# Shaping a nanobody against an EthD family reductase

The surface covered by this nanobody is a stretch of helices and neighbouring strands on an EthD family reductase from Nitriliruptoria. It mixes hydrophobic side chains with polar and charged ones.

Target sequence: MKGRAEPPKNGASVAKLVVLYTKPEDIEGFDEYYRQTHMPLARRIAGARWSLTRITGTPRGGEAPYFLMAQASFDSDEVMQSALMSPEMRETGKDAAQMVQRFGNQATMLLGSDLQ

Starting nanobody: QVQLVESGGGLVQPGGSLRLSCAASGFTVSSNIMGWFRQDPGKEREFVAALFPGSSSGAYADSVKGRFTISRDNAKNTLYLQMNNPKPEDTAVYYCARIRLKFGFDPDGPGTYWGQGTQVTVSS

Predicted structure:
């Protein structure tokens, strides 16, 4: 029954970088830029496993405070810390700053780890 | 009132060792992202190593991994860089920094505080 590998297999918690974007003024332009320009840069970041979620609303109704959640998972805090100091992360972050300035929205970056 | 004072630079032979120190005042080293960078004349400052709050393991540039070790002494409020097996390409001015990773994760951005630097020369 055993034999299926599970990442990560050690006792370390998966580390997370979470980026929350507010709604841009030009949704179609932002989505095209994000897909065509921004994410290719982000995918070069060593150790990052990306998940992208469009925020579609709240259970209570009304406008959600966010539009897009981008989440990078890393096998450990140490892997994430190395990635945060990498040239690839710096390039991706500079592009994110230029992107939100261009499209009139904001990004909030959060660090965390999975609870066990 | 924030100060970072580097010391321990000098001439070292390839394969030897050297320890750089960075005495901090005006803030607590253990509560901040601390790092070492280096720079050759006419080039951009290059990342060497960083140590995050709550971590005893450093993050390292590939060029120094396995040879250099970053550490801190909380009682002395001091950051260290142990340089083992230095090579001629490690010759540079080394800077201690209190790093502020802002939007864009640029250690050269506003809020990062730099020391004056200390010269390390690895003889060829």
């Amino acid at each position: 029954m055993k034999g299926r590998a599970e990442p990560p297999k050690n006792g370390a918690s998966v580390a997370k970088l979470v980026v929350l974007y507010t709604k841009p003024e030009d949704i179609e332009g932002f989505d095209e830029y994000y897909r065509q320009t921004h994410m290719p840069l982000a995918r070069r970041i060593a150790g990052a496993r990306w998940s992208l979620t469009r925020i579609t609303g709240t259970p209570r109704g009304g406008e959600a405070p966010y539009f897009l959640m981008a989440q990078a998972s890393f096998d450990s805090d140490e892997v994430m810390q190395s990635a945060l100091m990498s040239p690839e992360m710096r390039e991706t972050g500079k592009d994110a700053a230029q992107m939100v300035q261009r499209f009139g929205n904001q990004a909030t970056m959060l660090l965390g780890s999975d609870l066990q | 009132q924030v100060q970072l004072v580097e010391s321990g630079g000098g001439l070292v032979q390839p394969g030897g060792s050297l320890r750089l120190s960075c005495a901090a005042s005006g803030f607590t080293v253990s509560s901040n992202i601390m790092g070492w960078f280096r720079q050759d004349p006419g080039k951009e400052r290059e990342f060497v190593a960083a140590l995050f709050p709550g971590s005893s393991s450093g993050a390292y540039a590939d060029s120094v991994k396995g040879r250099f070790t970053i550490s801190r002494d909380n009682a002395k409020n001091t950051l260290y860089l142990q340089m083992n097996n230095p090579k001629p390409e490690d010759t540079a001015v080394y800077y201690c920094a209190r790093i502020r990773l802002k939007f864009g994760f640029d250690p050269d951005g506003p809020g990062t505080y730099w020391g004056q630097g200390t010269q390390v020369t690895v003889s060829s």

Residues are numbered sequentially along each chain, without an antibody numbering scheme. All structures and binding outcomes here are computed, and no affinity experiment backs them.

At the start, the binder's framework and CDR2 lie against the target's Gln81, Ser82, Leu84 and Met85, while CDR3 reaches across to the target's Ala107 and Met109. Each design changes the template, the best binder so far, and is compared with it.

## Design 1: p.Phe103Leu

In CDR3, Phe103 rests against the target's Ala96, Ala97, Val100, Ala107 and Met109. With leucine there, predicted binding is improved, and this design becomes the template. Leu103 keeps all those partners except Val100, and the backbone of binder Phe52 gains a hydrogen bond to target Gln81. A smaller, more flexible hydrophobic group may let the binder settle more comfortably.

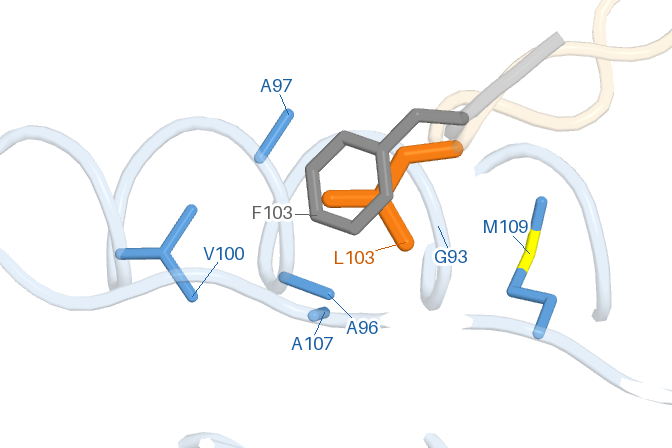
The p.Phe103Leu site near target Ala96, Ala97, Val100, Ala107 and Met109, with the old side chain gray, the new one orange and target residues blue. Dashes in these pictures mark polar contacts in a single prediction; the text follows the consensus of the predictions, so the two can differ.

## Design 2: p.Gly104Leu

Gly104 of CDR3 only grazes the target's Met89, Arg90, Gly93 and Lys94. The leucine design ranks lower and is dropped. Leu104 meets target Leu84 and Met85 instead, while binder Leu103 loses target Ala107 and the hydrogen bond from binder Phe52 disappears. The loop probably rearranges to house the added side chain.

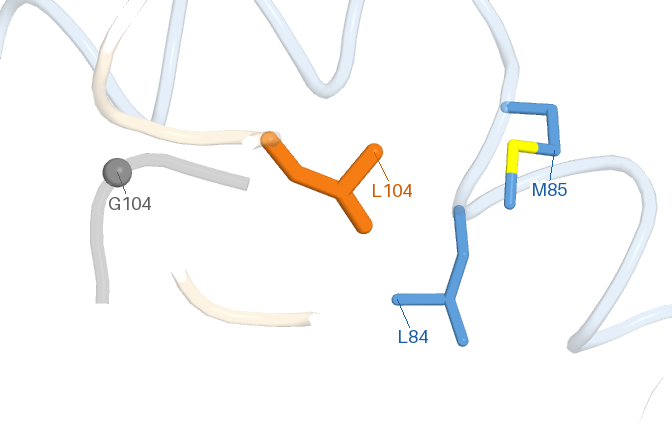
The p.Gly104Leu site with target Leu84 and Met85, the old binder superposed on the new pose.

## Design 3: p.Gly58Gln

Gly58, in CDR2, makes no lasting contact with the target. Glutamine is predicted to be very harmful, so the template stays. No reliable pose emerges, leaving the cause uncertain, though the loop may need glycine's small size or backbone freedom.

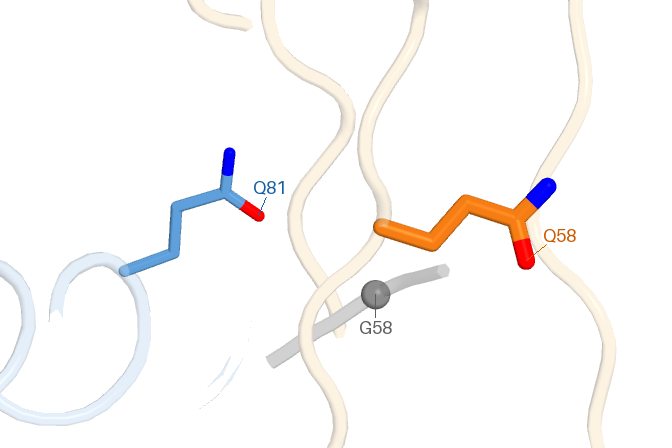
The p.Gly58Gln site with target Gln81.

## Design 4: p.Ala59Gly

Ala59 of CDR2 lies against the target's Gln81 and Ser82. Removing its methyl group leaves predicted binding essentially unchanged, and alanine is retained. Gly59 only brushes the helix, but new polar contacts may compensate, including hydrogen bonds from binder Ser55 to target Asp77 and from the binder's Tyr60 backbone to target Ser82.

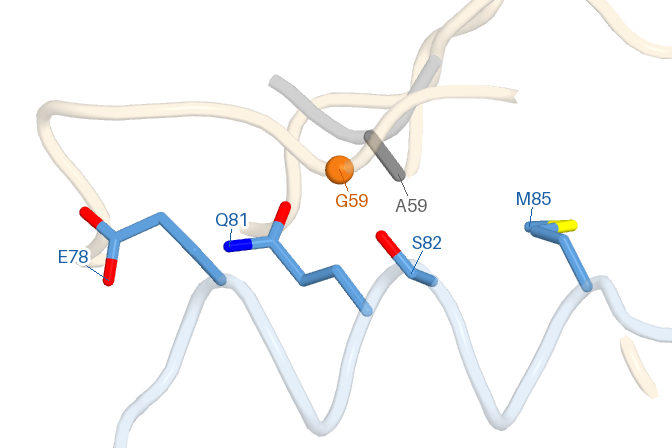
The p.Ala59Gly site with target Glu78, Gln81, Ser82 and Met85.

## Design 5: p.Phe52Lys and p.Gly104Arg

Phe52 of CDR2 covers the target's Gln81, Leu84, Met85 and Leu111, and its backbone bonds to Gln81. Gly104 skims the helix around target Gly93. Together, the changes rank far lower and are discarded. The complex cannot be modelled with confidence. Placing a charge against hydrophobic residues or crowding the CDR3 loop could each be responsible.

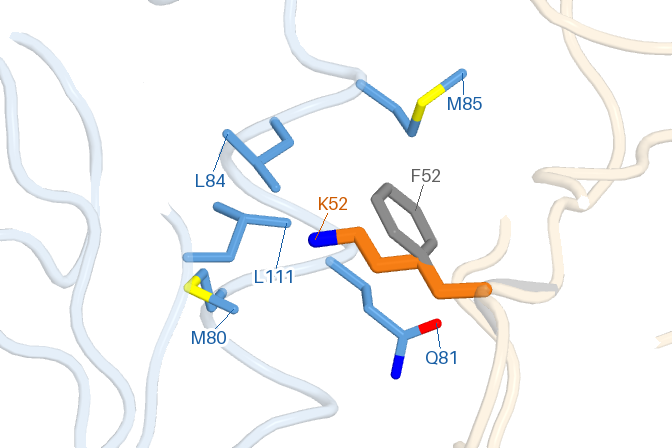
The p.Phe52Lys site with target Met80, Gln81, Leu84, Met85 and Leu111, the variant superposed on the earlier design's pose.

## Design 6: p.Ile99Tyr

Ile99 of CDR3 makes only glancing contact with target Met85. Predicted binding is reduced with tyrosine, which is not kept. The ring does press against Met85, but the pose shifts, and binder Leu103 loses target Ala97 while Phe52 loses its hydrogen bond. Tyrosine seems too bulky for this spot.

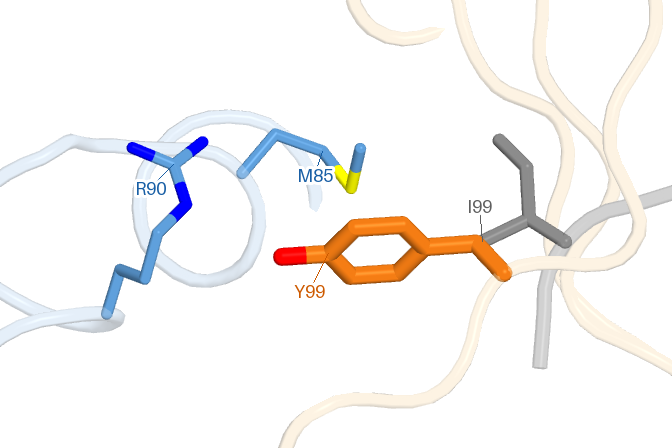
The p.Ile99Tyr site with target Met85 and Arg90.

## Design 7: p.Leu101Trp

In CDR3, Leu101 lightly touches the target's Leu84, Met85 and Met109. Tryptophan is predicted to be harmless but no help, and the template stands. Trp101 sits firmly on Leu84 and Met109, while binder Phe105 gives up target Leu17, Leu84 and Met89 for Met85. The two rings appear to compete for one hydrophobic patch.

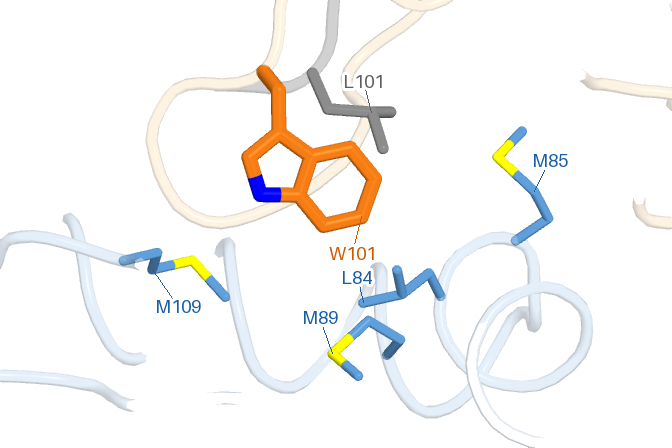
The p.Leu101Trp site with target Leu84, Met85, Met89 and Met109.

## Design 8: p.Leu51Tyr

Leu51 of CDR2 scarcely reaches target Gln81. The tyrosine design ranks about level with the template and is set aside. Its contact is just as faint, suggesting that this side chain contributes little to the interface.

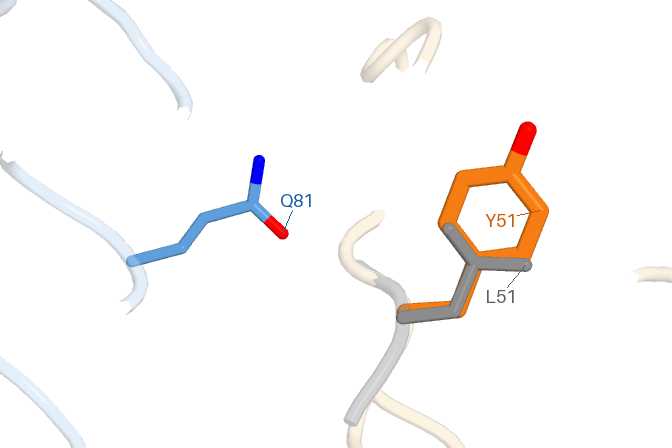
The p.Leu51Tyr site with target Gln81.

## Design 9: p.Phe105Tyr

Phe105 of CDR3 nestles among the target's Leu17, Leu84, Met89, Gly93 and Met109. Adding a hydroxyl leaves predicted binding about unchanged, and phenylalanine stays. Yet Tyr105 holds no steady contact with the target, and binder Asp106 and Pro107 lose partners too. The contacts do not explain why the ranking holds up.

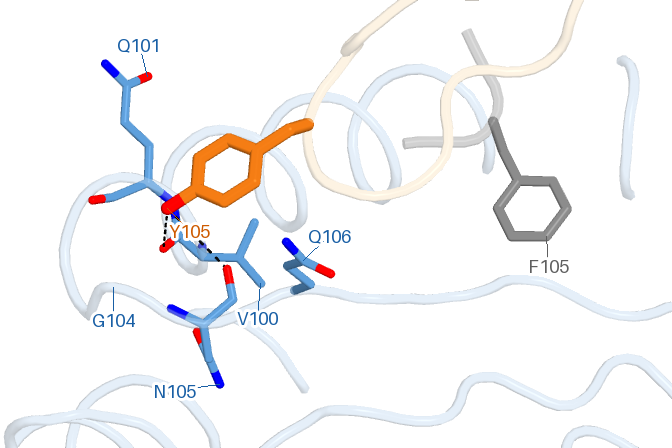
The p.Phe105Tyr site with target Val100, Gln101, Gly104, Asn105 and Gln106, the old binder superposed on the new pose.

## Design 10: p.Ile99Leu

The template's Ile99 sits at the fringe of target Met85. Its isomer leucine is predicted to be neutral and is not adopted. Leu99 fits more closely against Met85, but other contacts lapse, including that of binder Phe105 with target Leu17. A side chain of the same size seems tolerated where tyrosine is not.

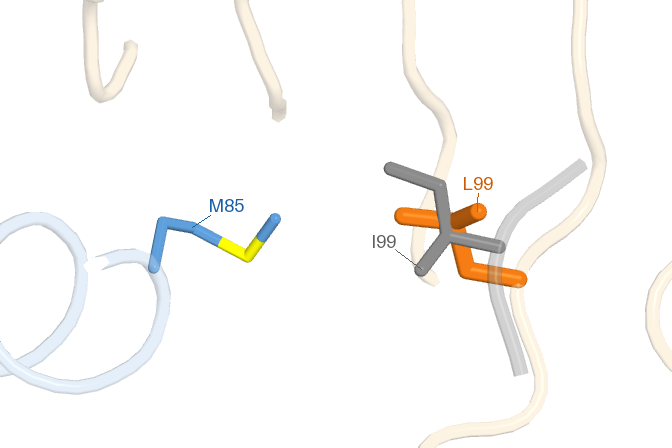
The p.Ile99Leu site with target Met85.

## Design 11: p.Val29Ile

Val29, in CDR1, has no steady partner on the target. With isoleucine the ranking hardly moves, so valine remains. Ile29 also stays clear of the target, which probably explains why this conservative change matters so little.

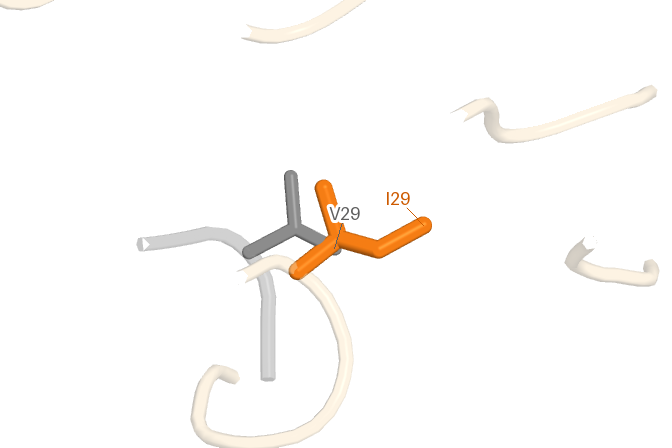
The p.Val29Ile site, with no target residue near enough to draw.

## Design 12: p.Asp108Ala

Asp108 of CDR3 makes no persistent contact with the target. Predicted binding is greatly improved by alanine, and this design becomes the template. Ala108 does not engage the target either, although binder Leu101 now settles on target Met85 and Phe52 loses its hydrogen bond. These small shifts hardly account for the gain. Removing the carboxylate may favor a better loop shape.

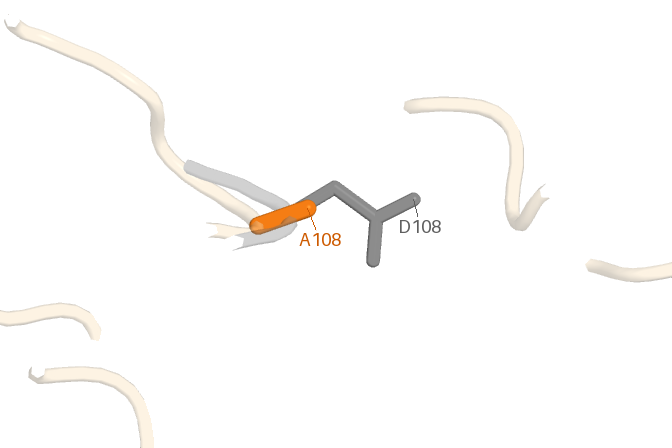
The p.Asp108Ala site, with no target residue near enough to draw.

## Design 13: p.Phe52Tyr and p.Leu103Arg

Binder Phe52 lies on the target's Gln81, Leu84 and Met85, and binder Leu103 on its Ala96, Ala97, Ala107 and Met109. This pair is predicted to be severely harmful and is rejected. No trustworthy pose is found. Both changes bring polar groups to largely hydrophobic sites, and arginine's charge is the likelier problem, but neither is tested alone.

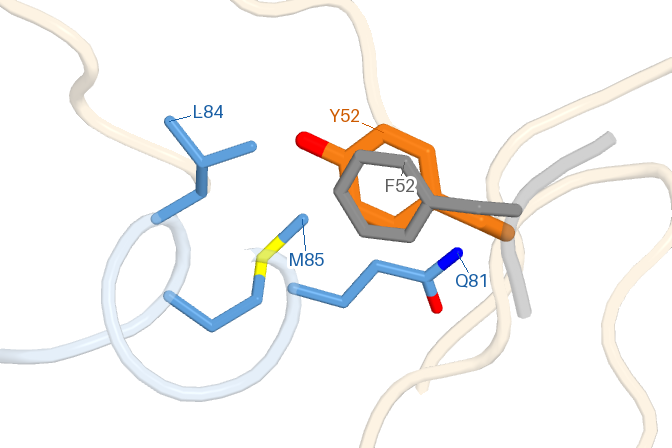
The p.Phe52Tyr site with target Gln81, Leu84 and Met85.

## Design 14: p.Lys102Gly and p.Ala108Asn

In CDR3, Lys102 just brushes target Met109, and Ala108 has no stable target contact. The combined design ranks lower, leaving the template in place. Neither position gains a partner, although the backbones of binder Phe52 and Ser57 form hydrogen bonds to target Gln81. Glycine may loosen the loop, or asparagine may share a drawback of the similarly shaped aspartate.

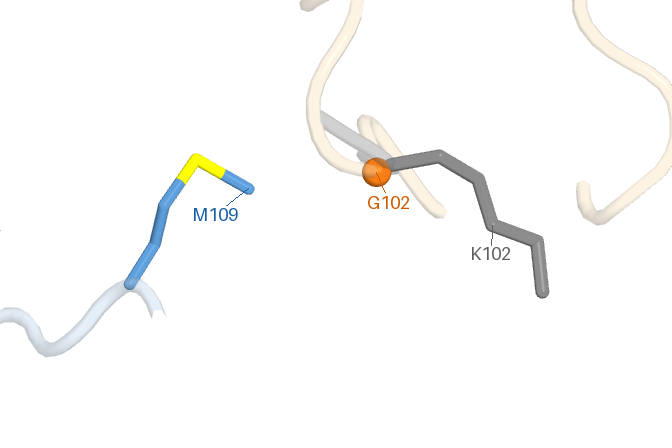
The p.Lys102Gly site with target Met109.

## Design 15: p.Thr112Asp

Thr112, late in CDR3, has no regular contact with the target. Aspartate sharply reduces predicted binding and is not carried forward. Asp112 also stays off the target, but binder Phe105 loses target Leu17, Leu84 and Met89. The new charge probably reshapes the loop, and a new backbone hydrogen bond between binder Gly104 and target Gly93 does not compensate.

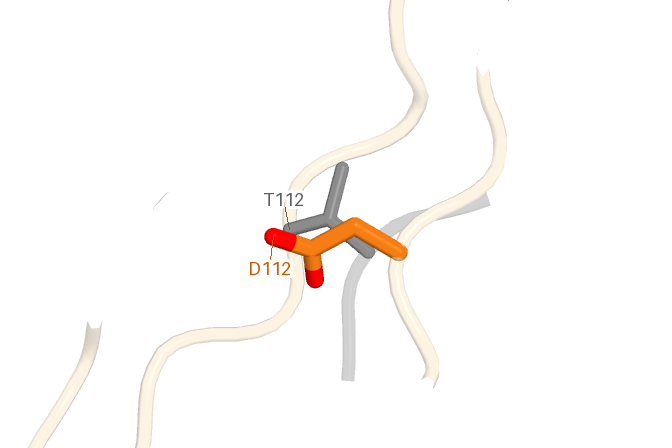
The p.Thr112Asp site, with no target residue near enough to draw.

## Design 16: p.Ser55Val and p.Phe105Met

Ser55 of CDR2 hydrogen-bonds to target Gln81, while binder Phe105 contacts the target's Leu17, Leu84, Met89 and Met109. The pair is predicted to be helpful, and both changes enter the template. Val55 rests against target Asp77, Glu78 and Gln81, and Met105 exchanges target Leu17 for Gly93. The backbones of binder Phe52 and Ser57 bond to Gln81, and Leu103 regains target Val100. Both loops may fit more snugly, but the credit cannot be divided.

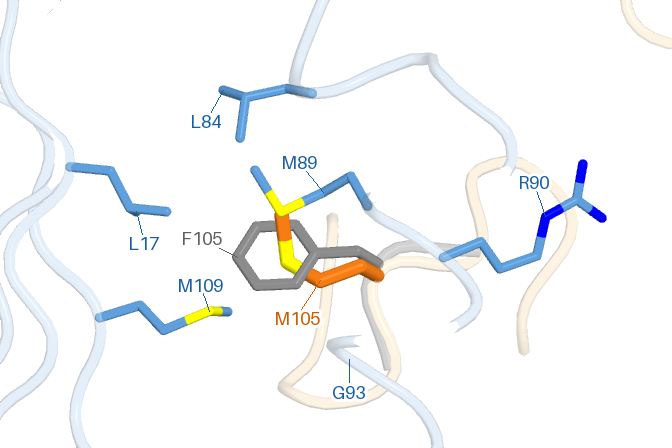
The p.Phe105Met site with target Leu17, Leu84, Met89, Arg90, Gly93 and Met109.

## Design 17: p.Met105Tyr

Binder Met105 lies among the target's Leu84, Met89, Gly93 and Met109. Tyrosine ranks lower here, so methionine stays. Tyr105 keeps those partners and adds target Leu17, but the salt bridge from binder Asp106 to target Arg90 is lost. Since tyrosine matches phenylalanine in design 9, this may reflect a preference for a flexible chain over a rigid ring.

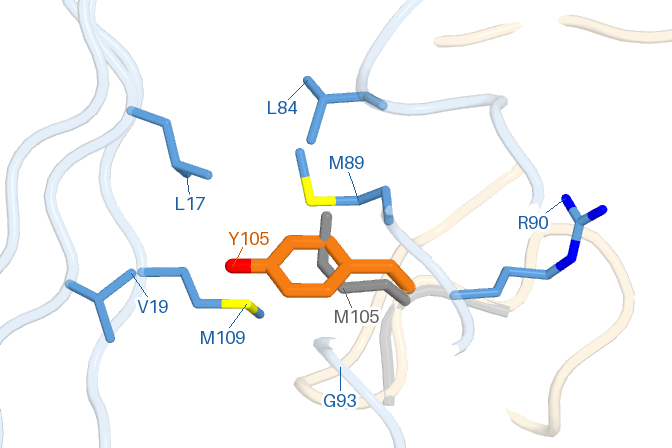
The p.Met105Tyr site with target Leu17, Val19, Leu84, Met89, Arg90, Gly93 and Met109.

## The resulting nanobody

The best overall is design 16, carrying p.Ser55Val, p.Phe103Leu, p.Phe105Met and p.Asp108Ala. It ranks far higher than the start, and its interface is modelled with confidence.

Final sequence: QVQLVESGGGLVQPGGSLRLSCAASGFTVSSNIMGWFRQDPGKEREFVAALFPGVSSGAYADSVKGRFTISRDNAKNTLYLQMNNPKPEDTAVYYCARIRLKLGMDPAGPGTYWGQGTQVTVSS

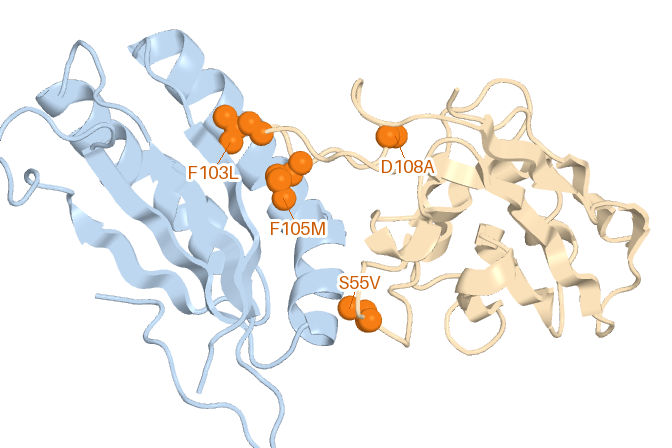
The whole final complex, with the target pale blue, the binder pale orange and the side chains that differ from the start as orange spheres.

## What this target wants from a binder

The predictions favor hydrophobic side chains of moderate size in CDR3. Leucine at binder position 103 covers the target's Ala96, Ala97, Val100, Ala107 and Met109, and methionine at 105 fits against its Leu84, Met89, Gly93 and Met109. Next door, binder Asp106 pairs with target Arg90.

Target Met85 is surrounded by the binder's Phe47, Ala50, Phe52, Ala59, Leu101 and Pro107. Target Gln81 supplies hydrogen bonds to the CDR2 backbone, with binder Val55 alongside, though valine is tested only together with Met105.

Binder positions without steady contacts matter too: the models prefer alanine to aspartate at 108, threonine to aspartate at 112, and glycine to glutamine at 58. They disfavor enlarging Gly104 and placing tyrosine at 99 or in place of Met105. Positive charges at 52 and 103 also look best avoided, although that evidence comes only from paired changes.